Refining an antibody Fv against a DUF3224 protein

The surface this antibody covers is made mostly of beta strands, where methionines and other nonpolar side chains lie among polar ones, with adjoining loops that carry several aspartates. It belongs to the target, a DUF3224 domain-containing protein from Pseudomonadota. Every structure and outcome here reflects a computational prediction of the interface, not a laboratory measurement.

Target sequence: MQITGTFNVDLTPADSDQNFGDHAQFGRMTLSKTFHGDLNGTSAGEMLSCRLPDAGSAGYVALEQFTGTVNGQSGSFVMQHYGVMSAQGQHLTLEILPGSGTDKLTGISGSVQIDIKDGTHHYTLDYELG

Starting Fv: VH: QITLKESGPTLVKPTQTLTLTCTVSGFSLFFDTIHWIRQPPGKALEWLGVIHFFWLTSYNAAFMSRLTITKDNSKNQVVLTMNNMDPVDTATYYCARYDFRTRIFDYWGQGTLVTVSS VL: DIQMTQSPSSLSASVGDRVTITCKASQDISKYVAWYQQKPGKAPKLLIYDASTLHTGVPDRFSGSGYGTDFTFTISSLQPEDIATYFCQQAKTQSATFGQGTKLEIK

The predicted pose of the binder on its target:
Amino acid sequence: MQITGTFNVDLTPADSDQNFGDHAQFGRMTLSKTFHGDLNGTSAGEMLSCRLPDAGSAGYVALEQFTGTVNGQSGSFVMQHYGVMSAQGQHLTLEILPGSGTDKLTGISGSVQIDIKDGTHHYTLDYELG
Amino acid sequence: QITLKESGPTLVKPTQTLTLTCTVSGFSLFFDTIHWIRQPPGKALEWLGVIHFFWLTSYNAAFMSRLTITKDNSKNQVVLTMNNMDPVDTATYYCARYDFRTRIFDYWGQGTLVTVSS
Amino acid sequence: DIQMTQSPSSLSASVGDRVTITCKASQDISKYVAWYQQKPGKAPKLLIYDASTLHTGVPDRFSGSGYGTDFTFTISSLQPEDIATYFCQQAKTQSATFGQGTKLEIK
């Protein structure tokens, strides 16, 4: 099943003990999102990033839990992020953690695509309940 | 030397769209984030929004329905677009750099006063 | 969401006086408050972050304290160049909120 909508995101710095100087700049953030459209609800999660200013590249990983409705079905599930950005372009993988679904979302699996158009975050979720 | 400068129209009519450009130098927009903050005459600063290094944006809930922030790293520019302007949106508009380590705005542009009237 | 209530709204003092300004946050923001100085026609200038840490180049007559919801900003001996409006900012989130400001004047 394919569903779409938009989301808003807030990123909040989190304390980290890791300092590797200026070449590899590590960051820790919490994230929160509000979803609109066929996903209706919120999410919260953790993000780790690394920026390489001299190389012109950056990467991040994140885990977040969504709580709300998927096509009117209530429950929660966890999504995993892997992102890399460089001069050659960007690559983002975002998928549902198998077994993380609760309530009406038990057995949910799938992947998410994010497209940003004029500063607006659009998602496409391809999912199955099974 | 780190600098930020806001540019764009100083007079906008009600219902029109405001477009402001923040031009930066002395740092990279690829990693550092620029926030937009405004100050109505005689009132507190209001945070409007930000575009993050992974193209994500965050907006103040009060403005998100009519606010868009974009950037062009090759031009060192961050652009604020705000639709459906109203006289209450009259304010000085600032762009400011955010420092994740200290959680503060360490460099500000000079600001540009935008007046919304007919 | 996090509101910052700043007091007083205005204040007159003489050169050499000790000046104190307070901010209260509507919820716990740990140490994450910043203080800014703004002169007429100019952008805000950062003075203090993390409640008590002076920003580079800021004179040590400026100080701050507090944790949780109650924060204090102090000028130990007011100088003529300190005429400005002073703001607090919650810095727990990057969607910052600011106090209304305190306009400081010299008698």

Antibody residues are marked HC for the heavy chain or LC for the light chain, and unmarked residues are the target's. Numbering is sequential along each chain. Each candidate is built on, and compared with, the best design so far, called the current lead.

The first candidate is HC His52Val/Arg103Lys. In the starting Fv, HC His52 in CDR-H2 rests on Leu11, while HC Arg103 in CDR-H3 lies against Pro13, hydrogen bonds to its backbone and forms a salt bridge with Asp15. What this variant does to predicted binding is reduce it sharply. HC Val52 still meets Leu11, but HC Lys103 only grazes Asp15. Lysine keeps the charge without arginine's broad hydrogen-bonding group, which may explain the loss, though either replacement could contribute.

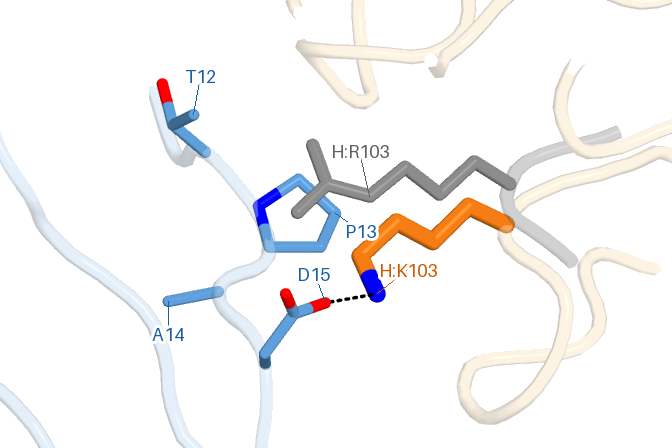
HC Arg103Lys beside Pro13 and Asp15, with the old side chain in gray, the new one in orange and target residues in blue. Here and below, any dashes link polar atoms that lie close in one sampled model; a bond that most other predictions lack is treated as absent in the text.

Next comes HC His52Leu/Thr57Tyr, both in CDR-H2. HC His52 touches Leu11, and HC Thr57 hydrogen bonds to His121 and the backbone of Gly119. The computed verdict is strongly detrimental, so the starting Fv remains the current lead. The model cannot place this candidate reliably, which leaves no contacts to explain the result.

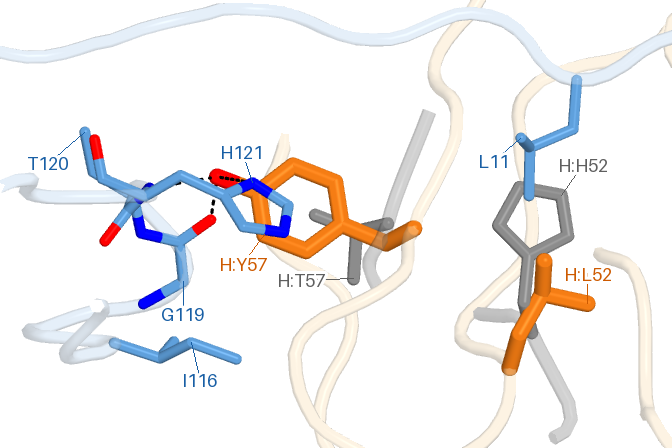
HC His52Leu/Thr57Tyr with Leu11, Gly119 and His121.

HC Phe31Ile changes a CDR-H1 residue that lies against Arg51, Leu52, Pro53, Gly56 and Ser57. The expected effect on affinity is beneficial, and this candidate becomes the current lead. HC Ile31 keeps a backbone hydrogen bond to Arg51, gives up the packing against Arg51 and Leu52, and reaches Ala58. A compact, branched side chain probably fits beside these small target residues better than a ring does.

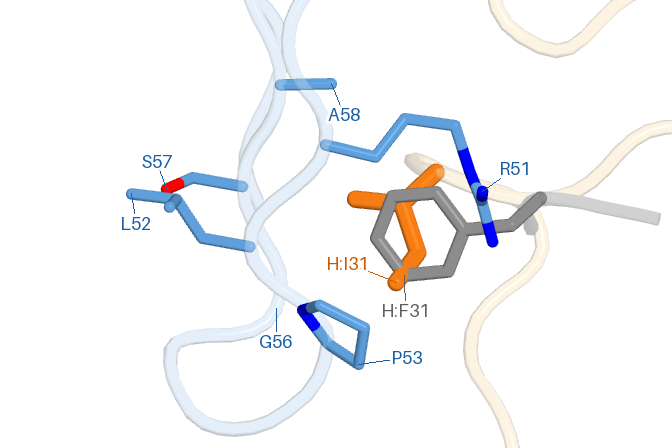
HC Phe31Ile among Arg51, Pro53, Gly56, Ser57 and Ala58.

HC Trp55Asp puts a small acid in place of a CDR-H2 ring that touches Met85, Gln90 and Ile116. Relative to the current lead, it does essentially nothing to predicted binding and is not kept. HC Asp55 retains only the Ile116 contact, while neighboring HC Phe54 picks up Gly83 and Gln90. The tryptophan's bulk appears dispensable, perhaps because its neighbors adjust.

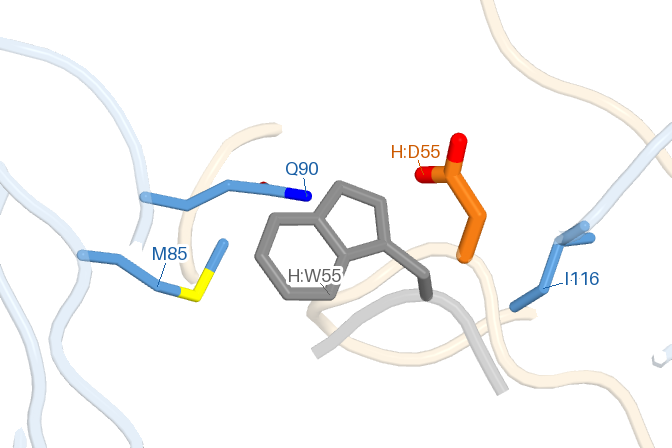
HC Trp55Asp near Met85, Gln90 and Ile116.

HC Ile31Arg/Arg103Tyr alters both the isoleucine resting on Pro53 and Gly56 through Ala58, and the arginine paired with Asp15. The modelled verdict is heavily detrimental, and the current lead stands. HC Arg31 gains a salt bridge to Asp54 but leaves Gly56, Ser57 and Ala58. HC Tyr103 hydrogen bonds to Asp15 and the Ala14 backbone without pairing charges, and the bridge from HC Asp32 to Arg51 disappears. The new polar contacts seemingly cannot repay these losses, although the blame cannot be divided.

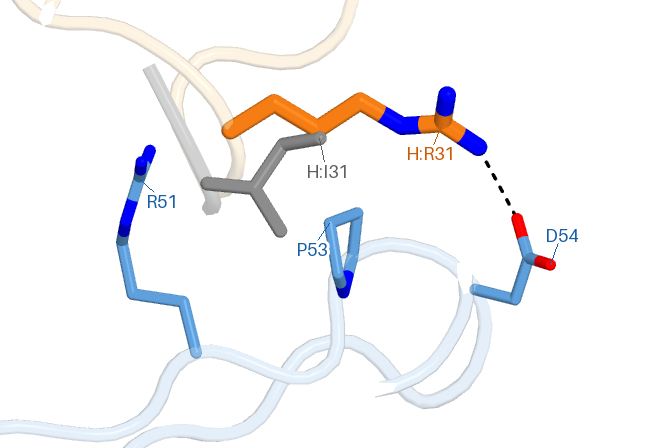
HC Ile31Arg near Arg51, Pro53 and Asp54, with the old binder laid onto the new pose.

Another candidate spans both chains, HC Phe53Met/LC Gln94Val. In the current lead, HC Phe53 in CDR-H2 contacts Arg51, Ala58 and Met85, and LC Gln94 in CDR-L3 touches Pro13. The predicted effect on affinity is detrimental, so both replacements are dropped. HC Met53 keeps Arg51 and Ala58 but loses Met85, while LC Val94 stays on Pro13. A flat ring may cover these strands better than a flexible chain, or the glutamine's polar tip may matter.

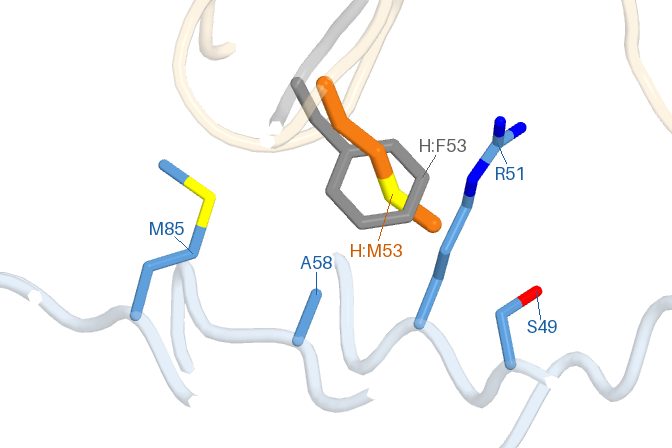
HC Phe53Met with Ser49, Arg51, Ala58 and Met85.

HC Phe30Met/Thr57Ile replaces a CDR-H1 ring lying on Ser86 and Ala87, along with the threonine that hydrogen bonds to His121. What the pair does to computed binding is improve it, giving a new current lead. HC Met30 settles on Met85. HC Ile57 loses the side-chain hydrogen bond, keeps the one from its backbone, and presses against Gly119 and His121. Better nonpolar packing is a plausible reason, but neither replacement can be credited alone.

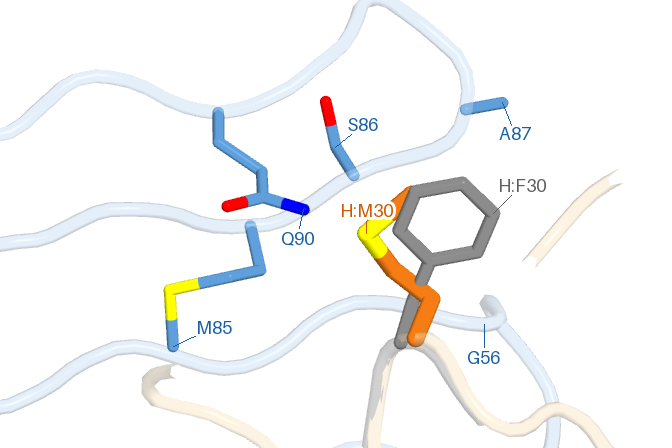
HC Phe30Met beside Met85, Ser86 and Ala87.

HC Arg101Glu reverses the charge of a CDR-H3 residue that pairs with Asp22, hydrogen bonds to the Gly21 backbone and touches Gln25. The predicted verdict is inconsequential, and the arginine stays. HC Glu101 makes no lasting contact with the target. An exposed salt bridge often adds little because water competes for both partners, and that may be the case here.

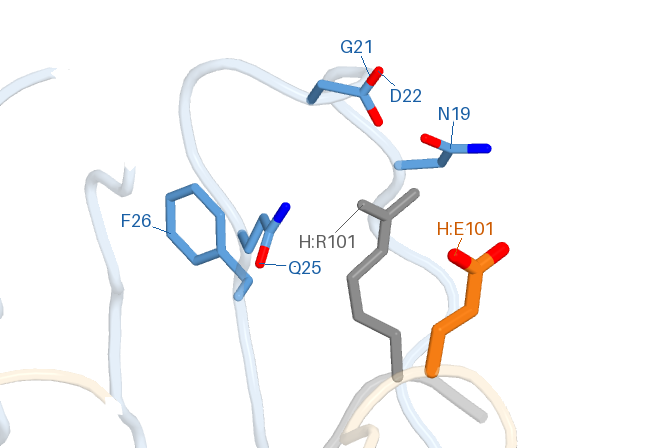
HC Arg101Glu near Gly21, Asp22 and Gln25.

HC Trp55Asn/Leu56Ile changes adjacent CDR-H2 residues. In the current lead, the tryptophan touches Gln90 and the leucine lies on Phe7, Val9 and Leu11. The modelled effect on affinity is beneficial, and both replacements are carried forward. HC Asn55 meets Ile116, HC Ile56 covers Val9 and Leu11, and HC Phe53 gains Met47 and Ser49. Since removing the tryptophan earlier made little difference, the branched isoleucine may be what suits this strand, though it is not tested alone.

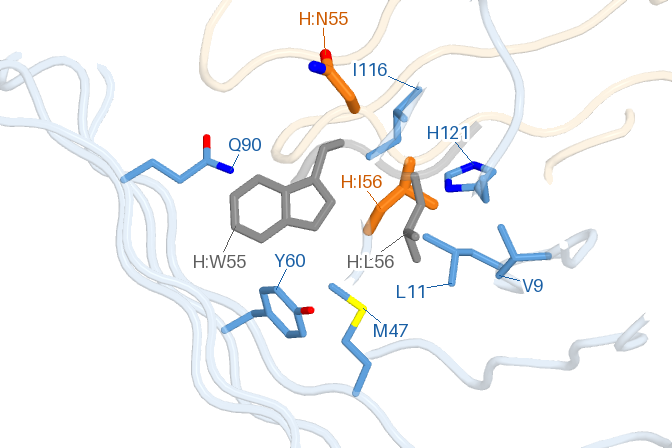
HC Trp55Asn/Leu56Ile with Val9, Leu11, Gln90 and Ile116.

HC Phe54Ala removes a CDR-H2 ring spread over Tyr60, Gly83, Val84, Met85 and Gln90. This does essentially nothing to expected binding, so the current lead is unchanged. HC Ala54 still touches Tyr60 and Met85, and both its backbone and HC Asn55 now hydrogen bond to Gln90. Those bonds may offset the lost packing, which illustrates why a wide footprint need not make a residue essential.

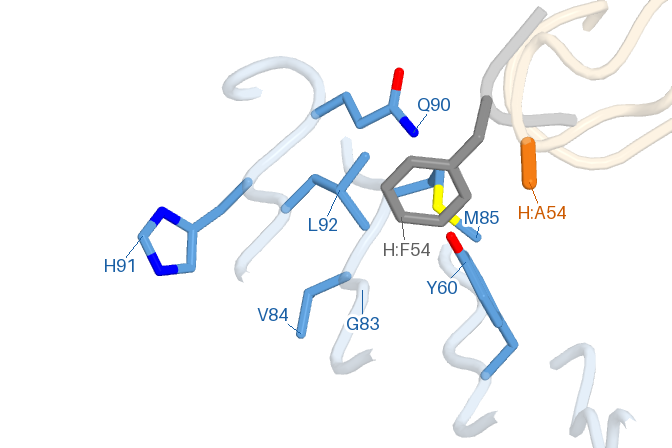
HC Phe54Ala among Tyr60, Gly83, Val84, Met85 and Gln90.

In HC Ser28Lys/Phe100Val, the outgoing CDR-H1 serine just brushes Gly56, and the CDR-H3 phenylalanine rests on Met29. The computed verdict is inconsequential, and neither replacement is kept. HC Lys28 only skims Pro53 and Gly56, while HC Val100 still reaches Met29. The first position seems too peripheral to matter, and a smaller nonpolar group appears adequate at the second.

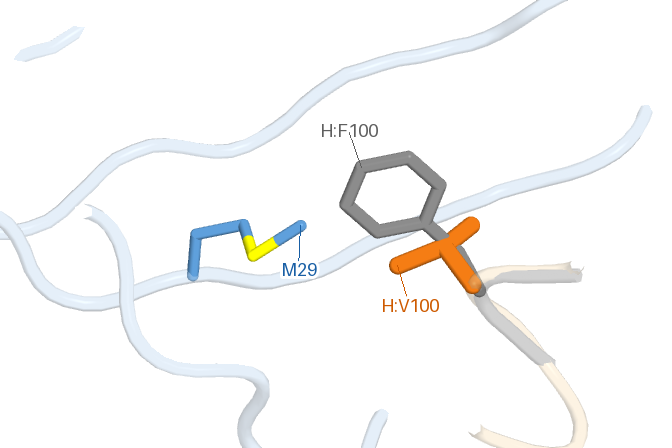
HC Phe100Val beside Met29.

HC Asn55Glu lengthens the residue touching Ile116 and makes it acidic. No appreciable effect on affinity is expected, and the asparagine stays. HC Glu55 keeps the Ile116 contact and adds a backbone hydrogen bond to His121. Together with the earlier aspartate, this suggests a position tolerant of different sizes and of negative charge.

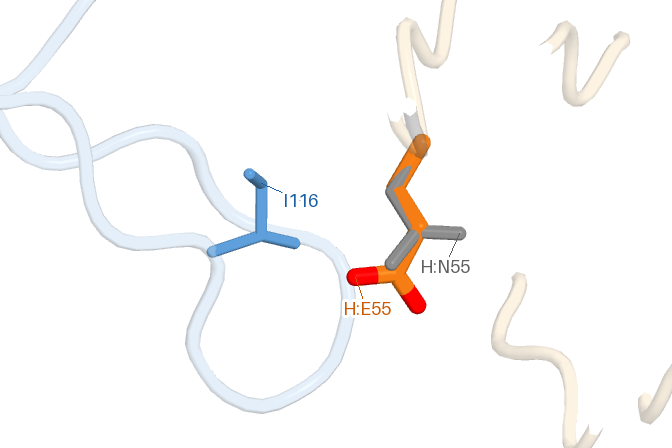
HC Asn55Glu next to Ile116.

HC Arg101Thr/Arg103Val removes the CDR-H3 arginines that pair with Asp22 and Asp15, respectively. What this does to predicted binding is reduce it, and the current lead holds. HC Thr101 has no stable contact, while HC Val103 touches Pro13 without the hydrogen bond or salt bridge. Because losing HC Arg101 alone was tolerated in an earlier lead, HC Arg103 is the likelier source of the decline.

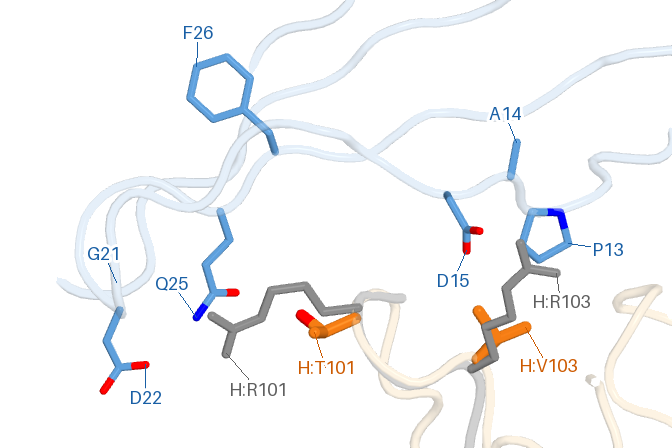
HC Arg101Thr/Arg103Val with Pro13, Asp15, Gly21 and Asp22.

HC Phe54Ala/Phe100Asp takes away both the ring spread over Tyr60, Met85 and their neighbors and the ring on Met29. The modelled verdict is inconsequential, so the candidate is set aside. HC Ala54 again hydrogen bonds through its backbone to Gln90, and HC Asp100 trades Met29 for a salt bridge with Arg51. Polar contacts may be compensating, or neither ring may contribute much.

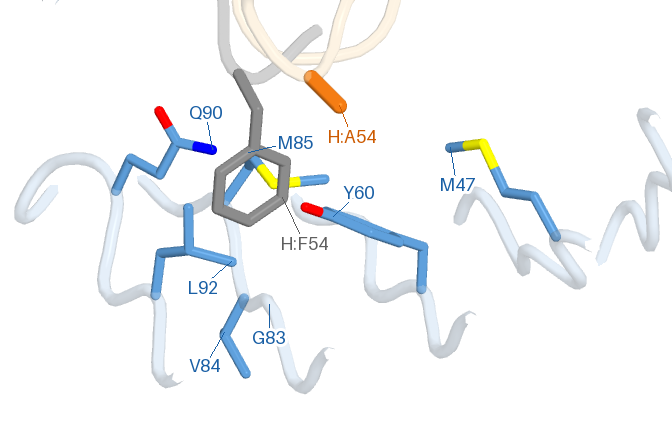
HC Phe54Ala near Met47, Tyr60, Met85 and Gln90.

The best design overall is HC Phe30Met/Phe31Ile/Trp55Asn/Leu56Ile/Thr57Ile, with the light chain unchanged. It is predicted to bind far better than the starting Fv, and its interface is modelled with confidence.

Final Fv: VH: QITLKESGPTLVKPTQTLTLTCTVSGFSLMIDTIHWIRQPPGKALEWLGVIHFFNIISYNAAFMSRLTITKDNSKNQVVLTMNNMDPVDTATYYCARYDFRTRIFDYWGQGTLVTVSS VL: DIQMTQSPSSLSASVGDRVTITCKASQDISKYVAWYQQKPGKAPKLLIYDASTLHTGVPDRFSGSGYGTDFTFTISSLQPEDIATYFCQQAKTQSATFGQGTKLEIK

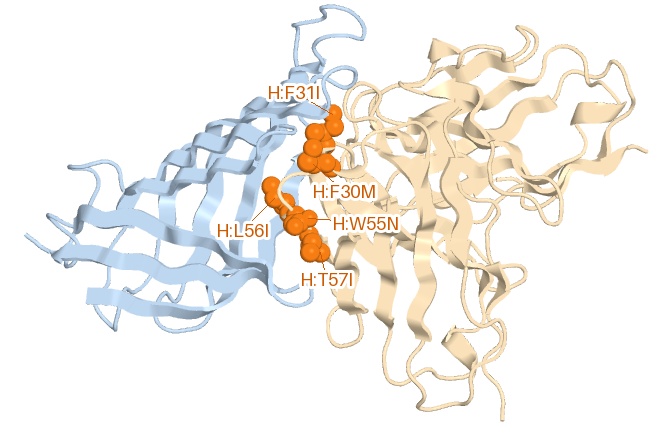
The whole final complex, with the target in pale blue, the binder in pale orange and side chains that differ from the start as orange spheres.

Against this target, the predictions favor medium-sized nonpolar side chains along the strands. The clearest case is HC Ile31 against Gly56, Ser57 and Ala58. HC Met30 on Met85, HC Ile56 on Val9 and Leu11, and HC Ile57 beside His121 are supported only as members of pairs. The predictions also favor keeping HC Arg103 at Pro13 and Asp15, since lysine, tyrosine and valine each appear in poorer candidates, though always with a second replacement. On similarly paired evidence, HC His52, the ring of HC Phe53 and polar LC Gln94 are best retained.

HC positions 28, 54, 55, 100 and 101 accept quite different side chains with little computed change. What the predictions advise against, with the caution that each was tried in a pair, is giving up HC Arg103, making HC position 52 aliphatic, or placing a long charged residue at HC position 31 or a bulky ring at HC position 57.